Q: The target is an archaeal DUF167 domain-containing protein, possibly just one domain of it, and the binder is an antibody Fv.

Target sequence: MKIKVRVKPNSEEQSVEKISSELFSEKGFDGLYFVRLKSSVEEGKANLELIKVLVRYFGREVKIKSGFTSRTKIVWVED

Starting design: VH: QITLKESGPTLVKPTQTLTLTCTFSGFSASKSGMRISWIRQPPGKALEWLALILFNDDKDNNPSLKSRLTVTKDTSKNQVVLTMTNMDPVDTATYYCARALPGNLLEYWGQGTLVTVSS VL: DIQMTQSPSSLSTSVGDRVTITCRASQGISKSLAWYQQKPGKAPKLLIYEASKLQSGVASRFSGSGSGTDFTFTISSLQPEDVATYFCQQMNSVHTTFGQGTKLEIK

Computed backbone of the complex, before any changes:
């Protein structure tokens, strides 16, 4: 499945929030997720933490498909 | 069909180490989608999440019990093992293993095993 | 950790009555909340996920609502087989937490 992810770095705690389908419906995406990360704005560190956090949340393999330097990313989650 | 079953001792003395095994079927320990949590419930009290382990051996423990808990898996046997050190009477509980869906939704539970810690 | 405060702790009511149980989260969790039923000596059974979505095979008299911090679980018409303890679970963080439960009894 393909999802949009909005990242907030420099947070005290990691969290994953799925945005309600009533608030987000975009063709070609299975959802929008708001993710808080502990890592600083160094994008390489934040991207590695994001993958780890999402793998723990979904229990599935995860890949960032686009937006590597953006706070809004397109992410693939294995079905 | 997905099934899980807890096994191990039902009586443990204070200070001893508890080892519990979750044996499961209907999914593989090494394939994406394997996510097993351990949960306990003291008699008449709330559920408490203990630990999780993923298909890639990534794991996490409840911070309040972190130094006491070890979670491992045996892929060849479709088993996950919980070890909890320095047992105390307050650790008396029914222990469950469960397969978690995305977002920690616990759809598939074992039957649970009651562990009594008594001197 | 996100604390879940569930109320009431126990409830005694009659067959056919409407039952309402609430959970409050210590911080916003959007709709990342589930409700479980647990009968004595049994593992919890999932009833509701994403605050309001009914799990497959669950009777339509069960429902849930809420978002953010305040959540409600409702049994529209209590049946004898609904005698159980009911728990909420927050799923917004990796460290999932549970309400202390509401023991439901029939007068």
């Amino acid at each position: 499945m393909k999802i949009k992810v909005r990242v907030k770095p420099n947070s005290e705690e990691q969290s994953v929030e799925k945005i309600s389908s009533e608030l987000f419906s975009e063709k070609g995406f299975d959802g929008l997720y708001f993710v808080r990360l502990k890592s600083s704005v160094e994008e390489g560190k934040a991207n590695l933490e994001l993958i780890k956090v999402l793998v723990r949340y979904f229990g599935r393999e995860v890949k960032i498909k686009s937006g590597f330097t953006s706070r809004t990313k397109i992410v693939w989650v294995e079905d | 069909q997905i099934t899980l079953k807890e096994s191990g001792p039902t009586l443990v003395k204070p200070t001893q180490t508890l080892t519990l095994t979750c044996t499961f079927s209907g999914f593989s320990a090494s394939k994406s989608g394997m996510r097993i949590s351990w949960i306990r419930q003291p008699p008449g009290k709330a559920l408490e999440w203990l630990a999780l382990i993923l298909f890639n051996d990534d794991k996490d423990n409840n911070p309040s019990l972190k130094s006491r808990l070890t979670v491992t898996k045996d892929t060849s046997k479709n088993q996950v093992v919980l070890t909890m050190t320095n047992m105390d009477p307050v650790d008396t509980a029914t222990y469950y293993c469960a397969r978690a869906l995305p977002g920690n939704l616990l759809e598939y539970w074992g039957q649970g095993t009651l562990v009594t810690v008594s001197s | 950790d996100i604390q879940m405060t569930q109320s009431p702790s126990s409830l005694s009511t009659s067959v056919g009555d409407r039952v309402t149980i609430t959970c409050r989260a210590s911080q916003g969790i959007s709709k990342s909340l589930a409700w479980y039923q647990q009968k004595p000596g049994k593992a919890p059974k999932l009833l509701i996920y994403e605050a309001s979505k009914l799990q497959s095979g669950v009777a339509s008299r069960f429902s849930g609502s809420g978002s953010g911090t305040d959540f409600t679980f409702t049994i529209s018409s209590l049946q004898p087989e609904d005698v159980a303890t009911y728990f909420c679970q927050q799923m917004n963080s990796v460290h999932t937490t549970f309400g202390q439960g509401t023991k439901l009894e029939i007068k």

Where do they meet?

A: The site spans the target's strand and loop residues E13 to S21, a helix and loop from V53 to E61, and F34, R36 and E78. Numbering is sequential along each chain. All structures here, and all verdicts on whether binding rises, falls or holds, are computed rather than measured.

Q: What does VH F55Y do?

A: The modelled interface is about unchanged, so the starting design remains the baseline, the best design so far. In CDR-H2, both rings lie against target G59, R60 and E61, though tyrosine gives up target V55. Its hydroxyl brings no evident benefit.

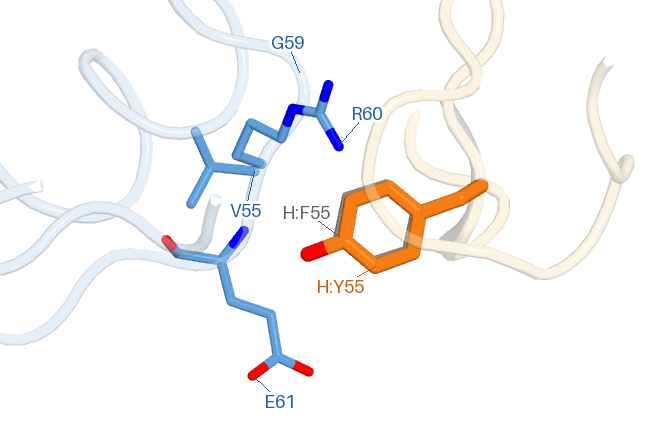
VH F55Y, with the old side chain gray, the new one orange, and target V55, G59, R60 and E61 blue. Here and below, any dashes link polar atoms that lie close in one sampled model; some don't hold up in repeat predictions, and the text doesn't count them.

Q: What about VH R35Q with VL V94L?

A: The modelled interface improves, and this variant becomes the baseline. In CDR-H1, arginine's hydrogen bond to the target R56 backbone gives way to glancing contact from glutamine. In CDR-L3, where valine has no stable partner, leucine reaches target V53 and R56, and its backbone hydrogen-bonds to R56. VH L54 and D58 lose their contacts with that arginine. Longer reach and less positive charge near a basic patch may both help, but their effects are not separated.

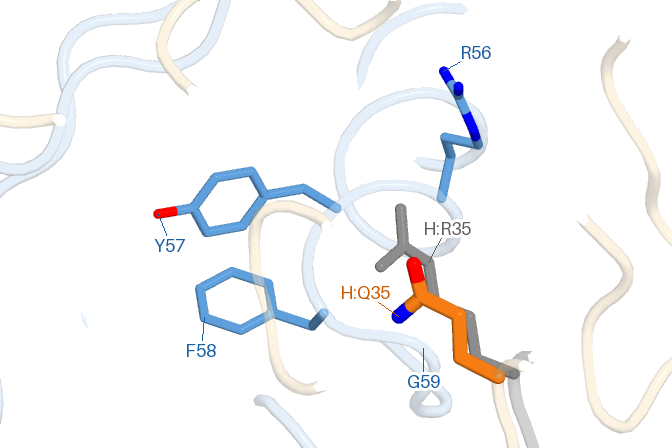
VH R35Q beside target R56, Y57, F58 and G59.

Q: How do VH G33S, VH G103P and VL L94V fare together?

A: The modelled interface deteriorates sharply, and the baseline stands. No reliable pose emerges. In the baseline, VH G33 and G103 form backbone hydrogen bonds with target G59 and Y57, respectively. Serine adds bulk, while proline restricts the backbone and lacks an amide hydrogen, so either could disturb those bonds. Valine may also forfeit leucine's packing.

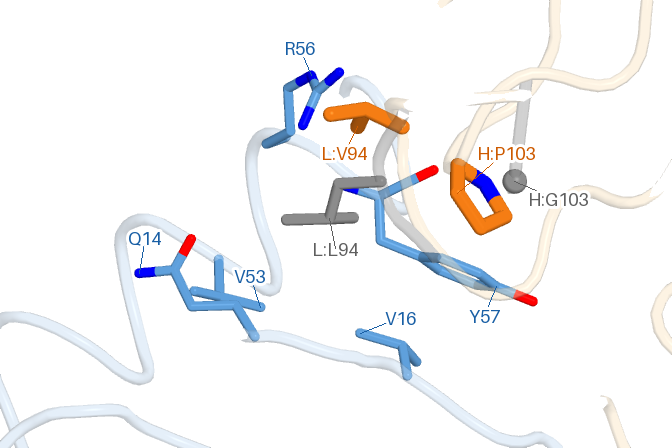
VL L94V and VH G103P laid onto the earlier pose, near target V53, R56 and Y57.

Q: And VH L54D alone?

A: It causes a large deterioration and is dropped. The CDR-H2 leucine rests against target V55, whereas the aspartate variant cannot be placed with confidence. Burying a charge against a nonpolar side chain is probably costly.

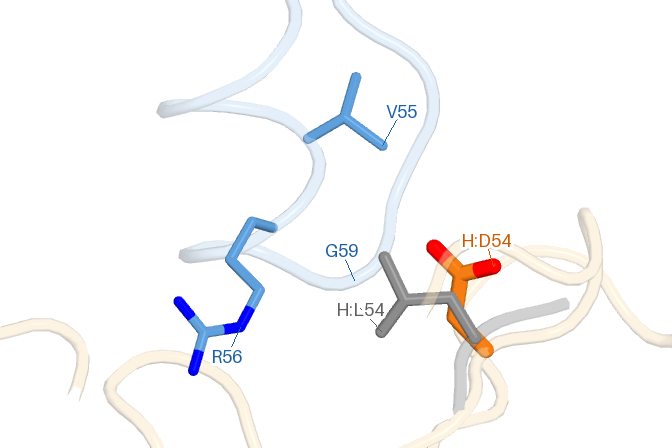
VH L54D overlaid on the earlier pose, with target V55, R56 and G59.

Q: What happens with VH S32D and VL L94E?

A: The modelled interface deteriorates greatly, so neither is kept. The baseline's CDR-H1 serine hydrogen-bonds to target E78 and the E61 backbone. This variant has no dependable pose, but aspartate might repel those acidic residues, and glutamate might be a poor substitute for leucine against target V53.

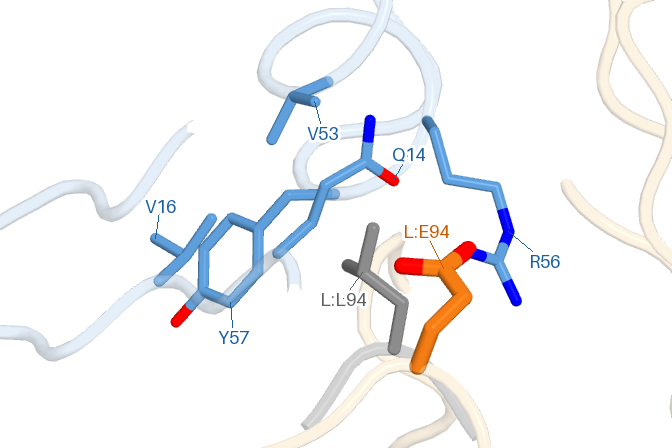
VL L94E superimposed on the earlier pose, near target V53, R56 and Y57.

Q: What of VL N92V with VL L94W?

A: The modelled interface holds level, and the baseline stays. Valine retains the backbone hydrogen bond with target V16 and adds packing against S15 and E17. Tryptophan covers target Q14, V53 and R56 but lacks leucine's backbone bond. VH L54 and D58 regain target R56 while VH L52 loses it, so gains and losses may cancel.

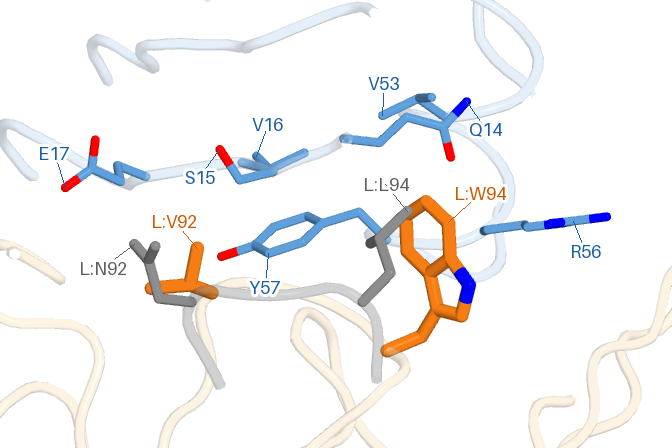
VL L94W and N92V among target Q14 to E17, V53 and R56.

Q: What does VL S93R bring?

A: An improvement in the modelled interface, which is carried forward. The CDR-L3 serine only grazes target Q14, whereas arginine lies against target E13 and forms a salt bridge with it. Reaching E13 seems to outweigh approaching the positive target R36. An unfavorable pairing of VL K53 with target K18 also disappears.

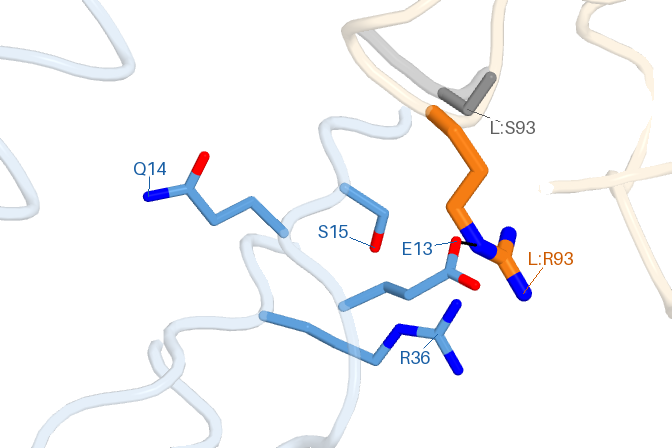
VL S93R with target E13, Q14, S15 and R36.

Q: And VL N92G?

A: There is little net change, and it is not adopted. Glycine loses the backbone bond with target V16 and merely brushes S15 and V16. Elsewhere, VH F55 gains target V55, VL L94 loses target V53, and VH R99 and VL K53 approach like charges. The V16 bond appears dispensable.

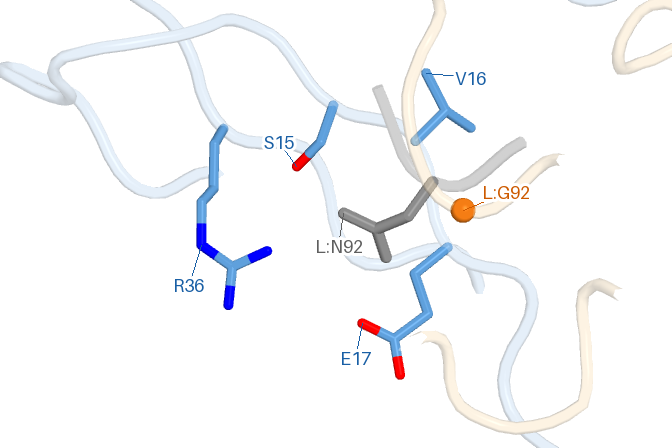
VL N92G beside target S15, V16, E17 and R36.

Q: How about its neighbor, VL M91L?

A: The modelled interface stays much the same, leaving the baseline in place. Both nonpolar residues scarcely reach target V16, so the swap probably has little to act on.

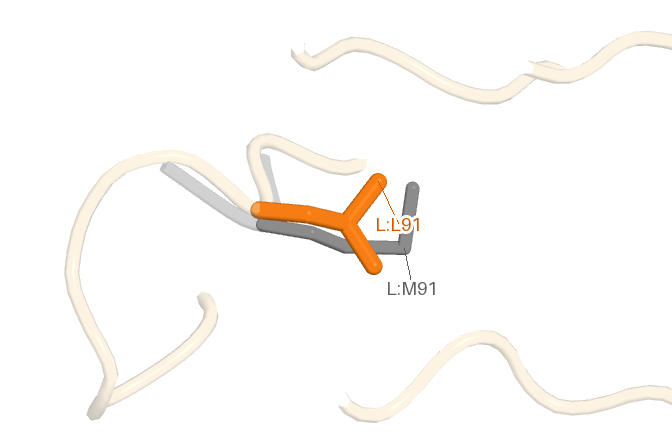
VL M91L, with no target residue near enough to draw.

Q: What follows from VH S32T, M34Y and Q35Y?

A: The modelled interface deteriorates markedly, and the variant is set aside. Threonine leans on target R60 in place of serine's hydrogen bond to E78. VH Y34 loses methionine's faint contact with target G59, while VH Y35 presses against that glycine. The added bulk may crowd CDR-H1, though no single mutation can be blamed.

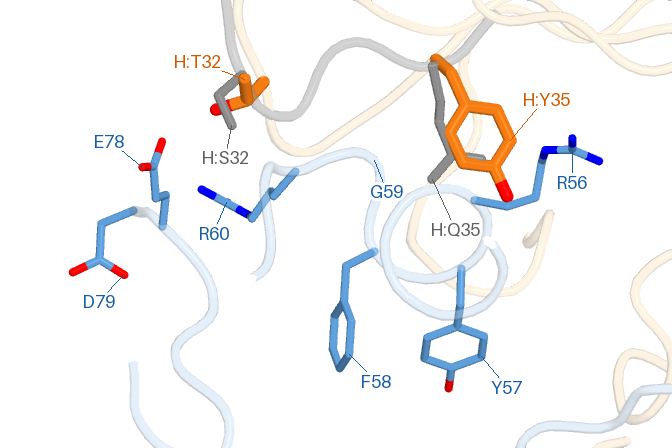
VH S32T and Q35Y near target G59, R60 and E78.

Q: What about VH M34F with VL S30R and VL N92G?

A: Together they improve the modelled interface and form the new baseline. In CDR-L1, arginine replaces serine's hydrogen bond to target E17 with a salt bridge and also reaches I19. VL R93 now pairs with E17 too. VH F34 and VL G92 make only marginal contact, the bonds to target V16 and E78 go, and VL K53 nears target K18. Since N92G alone is neutral, the charge pairing is a plausible cause, although S30R is not isolated.

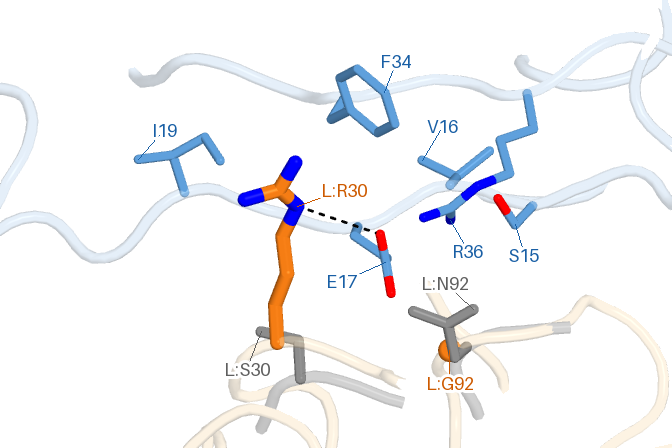
VL S30R and N92G with target V16, E17 and I19.

Q: How do VL E50D and VL R93L compare?

A: They leave the modelled interface roughly even and are not retained. In CDR-L2, aspartate preserves the salt bridge with target K18. Leucine still lies against target E13, shedding both the bridges to E13 and E17 and the repulsion from R36. Packing against E13 may therefore be a real part of arginine's value.

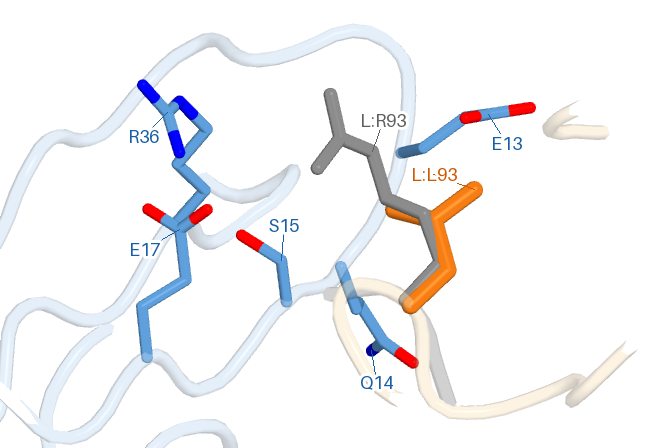
VL R93L beside target E13, E17 and R36.

Q: And VH G33Y with VL I29E and VL K31D?

A: A steep deterioration follows, so the baseline holds. Tyrosine meets target R60 but loses glycine's backbone bond with G59. VL residue 29 still only skims target E17, and VL D31 loses lysine's contact with target S20. VL G92 gains a backbone bond with target V16, but VL R30 loses its bridge to E17. Either bulk in CDR-H1 or added acidity near E17 could be responsible.

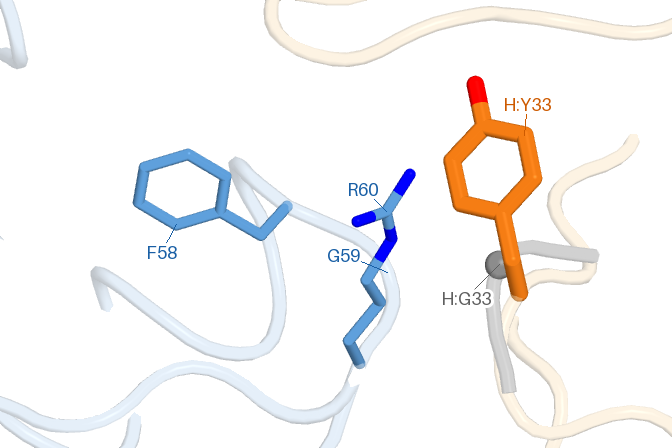
VH G33Y with target F58, G59 and R60.

Q: What do VH F55R, VH P102I and VL E50D do?

A: The modelled interface deteriorates severely, and none is kept. The pose shifts, with arginine bridging to target E78 instead of covering G59, R60 and E61. Isoleucine retains proline's contacts with target Y57 and F58, while aspartate loses target K18. Because E50D is tolerated alongside R93L, suspicion falls on losing the aromatic ring or proline's rigidity in CDR-H3.

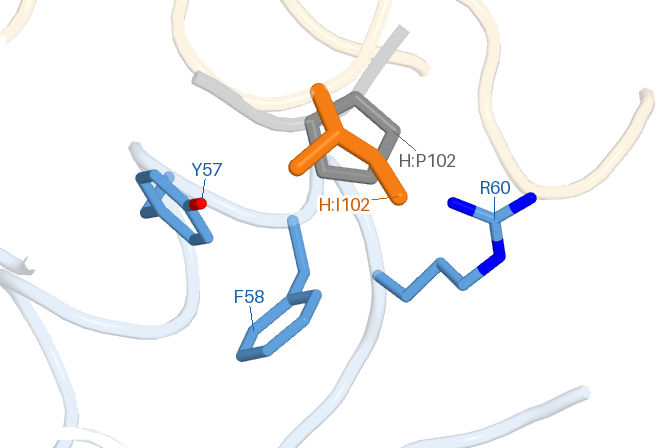
VH P102I near target Y57, F58 and R60.

Q: What about VH G33D, VH F34H and VL I29N?

A: Here the modelled interface deteriorates heavily, and the baseline is unchanged. Aspartate contacts target R60 but loses the backbone bond with G59. Histidine has no lasting contact, and asparagine hardly touches target E17. VH Q35 settles against target G59, and VL R30 approaches the like-charged target R36. The lost backbone bond is again a plausible cause.

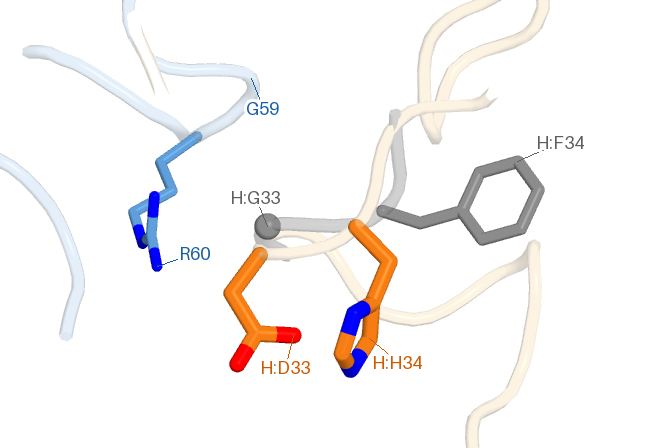
VH G33D and F34H beside target G59 and R60.

Q: And VH G103E?

A: The modelled interface deteriorates by a wide margin, so glycine stays. Glutamate keeps the backbone bond with target Y57, packs against it, and adds a salt bridge to target K18 and a hydrogen bond to target Y33. VH P102 trades target Y57 for R60, and VL K31 pairs with target E22. These contacts do not explain the result.

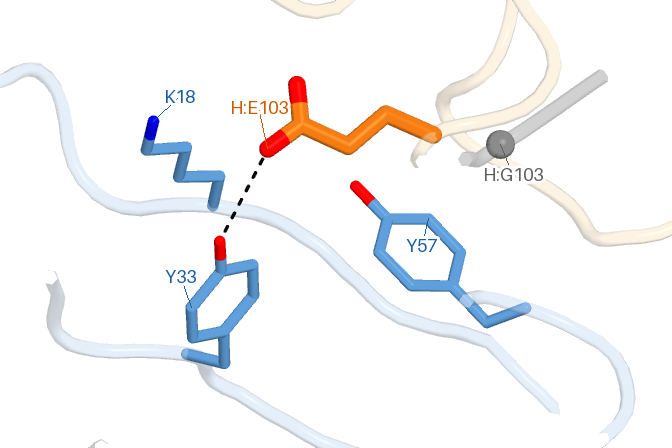
VH G103E with target K18, Y33 and Y57.

Q: Which design is best overall?

A: The one carrying VH M34F and R35Q with VL S30R, N92G, S93R and V94L. Its predicted binding is far better than the start's, with moderate confidence in the modelled interface.

Final design: VH: QITLKESGPTLVKPTQTLTLTCTFSGFSASKSGFQISWIRQPPGKALEWLALILFNDDKDNNPSLKSRLTVTKDTSKNQVVLTMTNMDPVDTATYYCARALPGNLLEYWGQGTLVTVSS VL: DIQMTQSPSSLSTSVGDRVTITCRASQGIRKSLAWYQQKPGKAPKLLIYEASKLQSGVASRFSGSGSGTDFTFTISSLQPEDVATYFCQQMGRLHTTFGQGTKLEIK

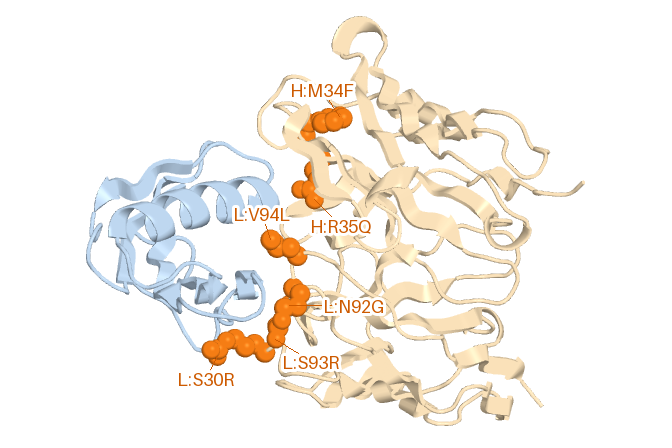
The final complex, with the target pale blue, the binder pale orange and side chains that differ from the start as orange spheres.

Q: So what does this target want from a binder?

A: Along target Y57 to G59, the predictions favor close backbone contact from glycines at VH 33 and 103. Every variant replacing either fares far worse, though only G103E is tested alone. Around them, they favor nonpolar packing: leucine at VH 54 against target V55, an aromatic ring at VH 55 over target G59 to E61, and leucine at VL 94 against target R56. Proline at VH 102 is probably worth keeping.

At the target's acidic E13 and E17, the predictions favor long side chains, with arginine at VL 30 and 93, although leucine at 93 is tolerated alongside E50D. An acid at VL 50 complements target K18, as VH D60 does target R56. They disfavor aspartate at VH 54 and, less certainly, crowding CDR-H1 or adding acids near target E17 and E78. An extra salt bridge alone does not guarantee better predicted binding.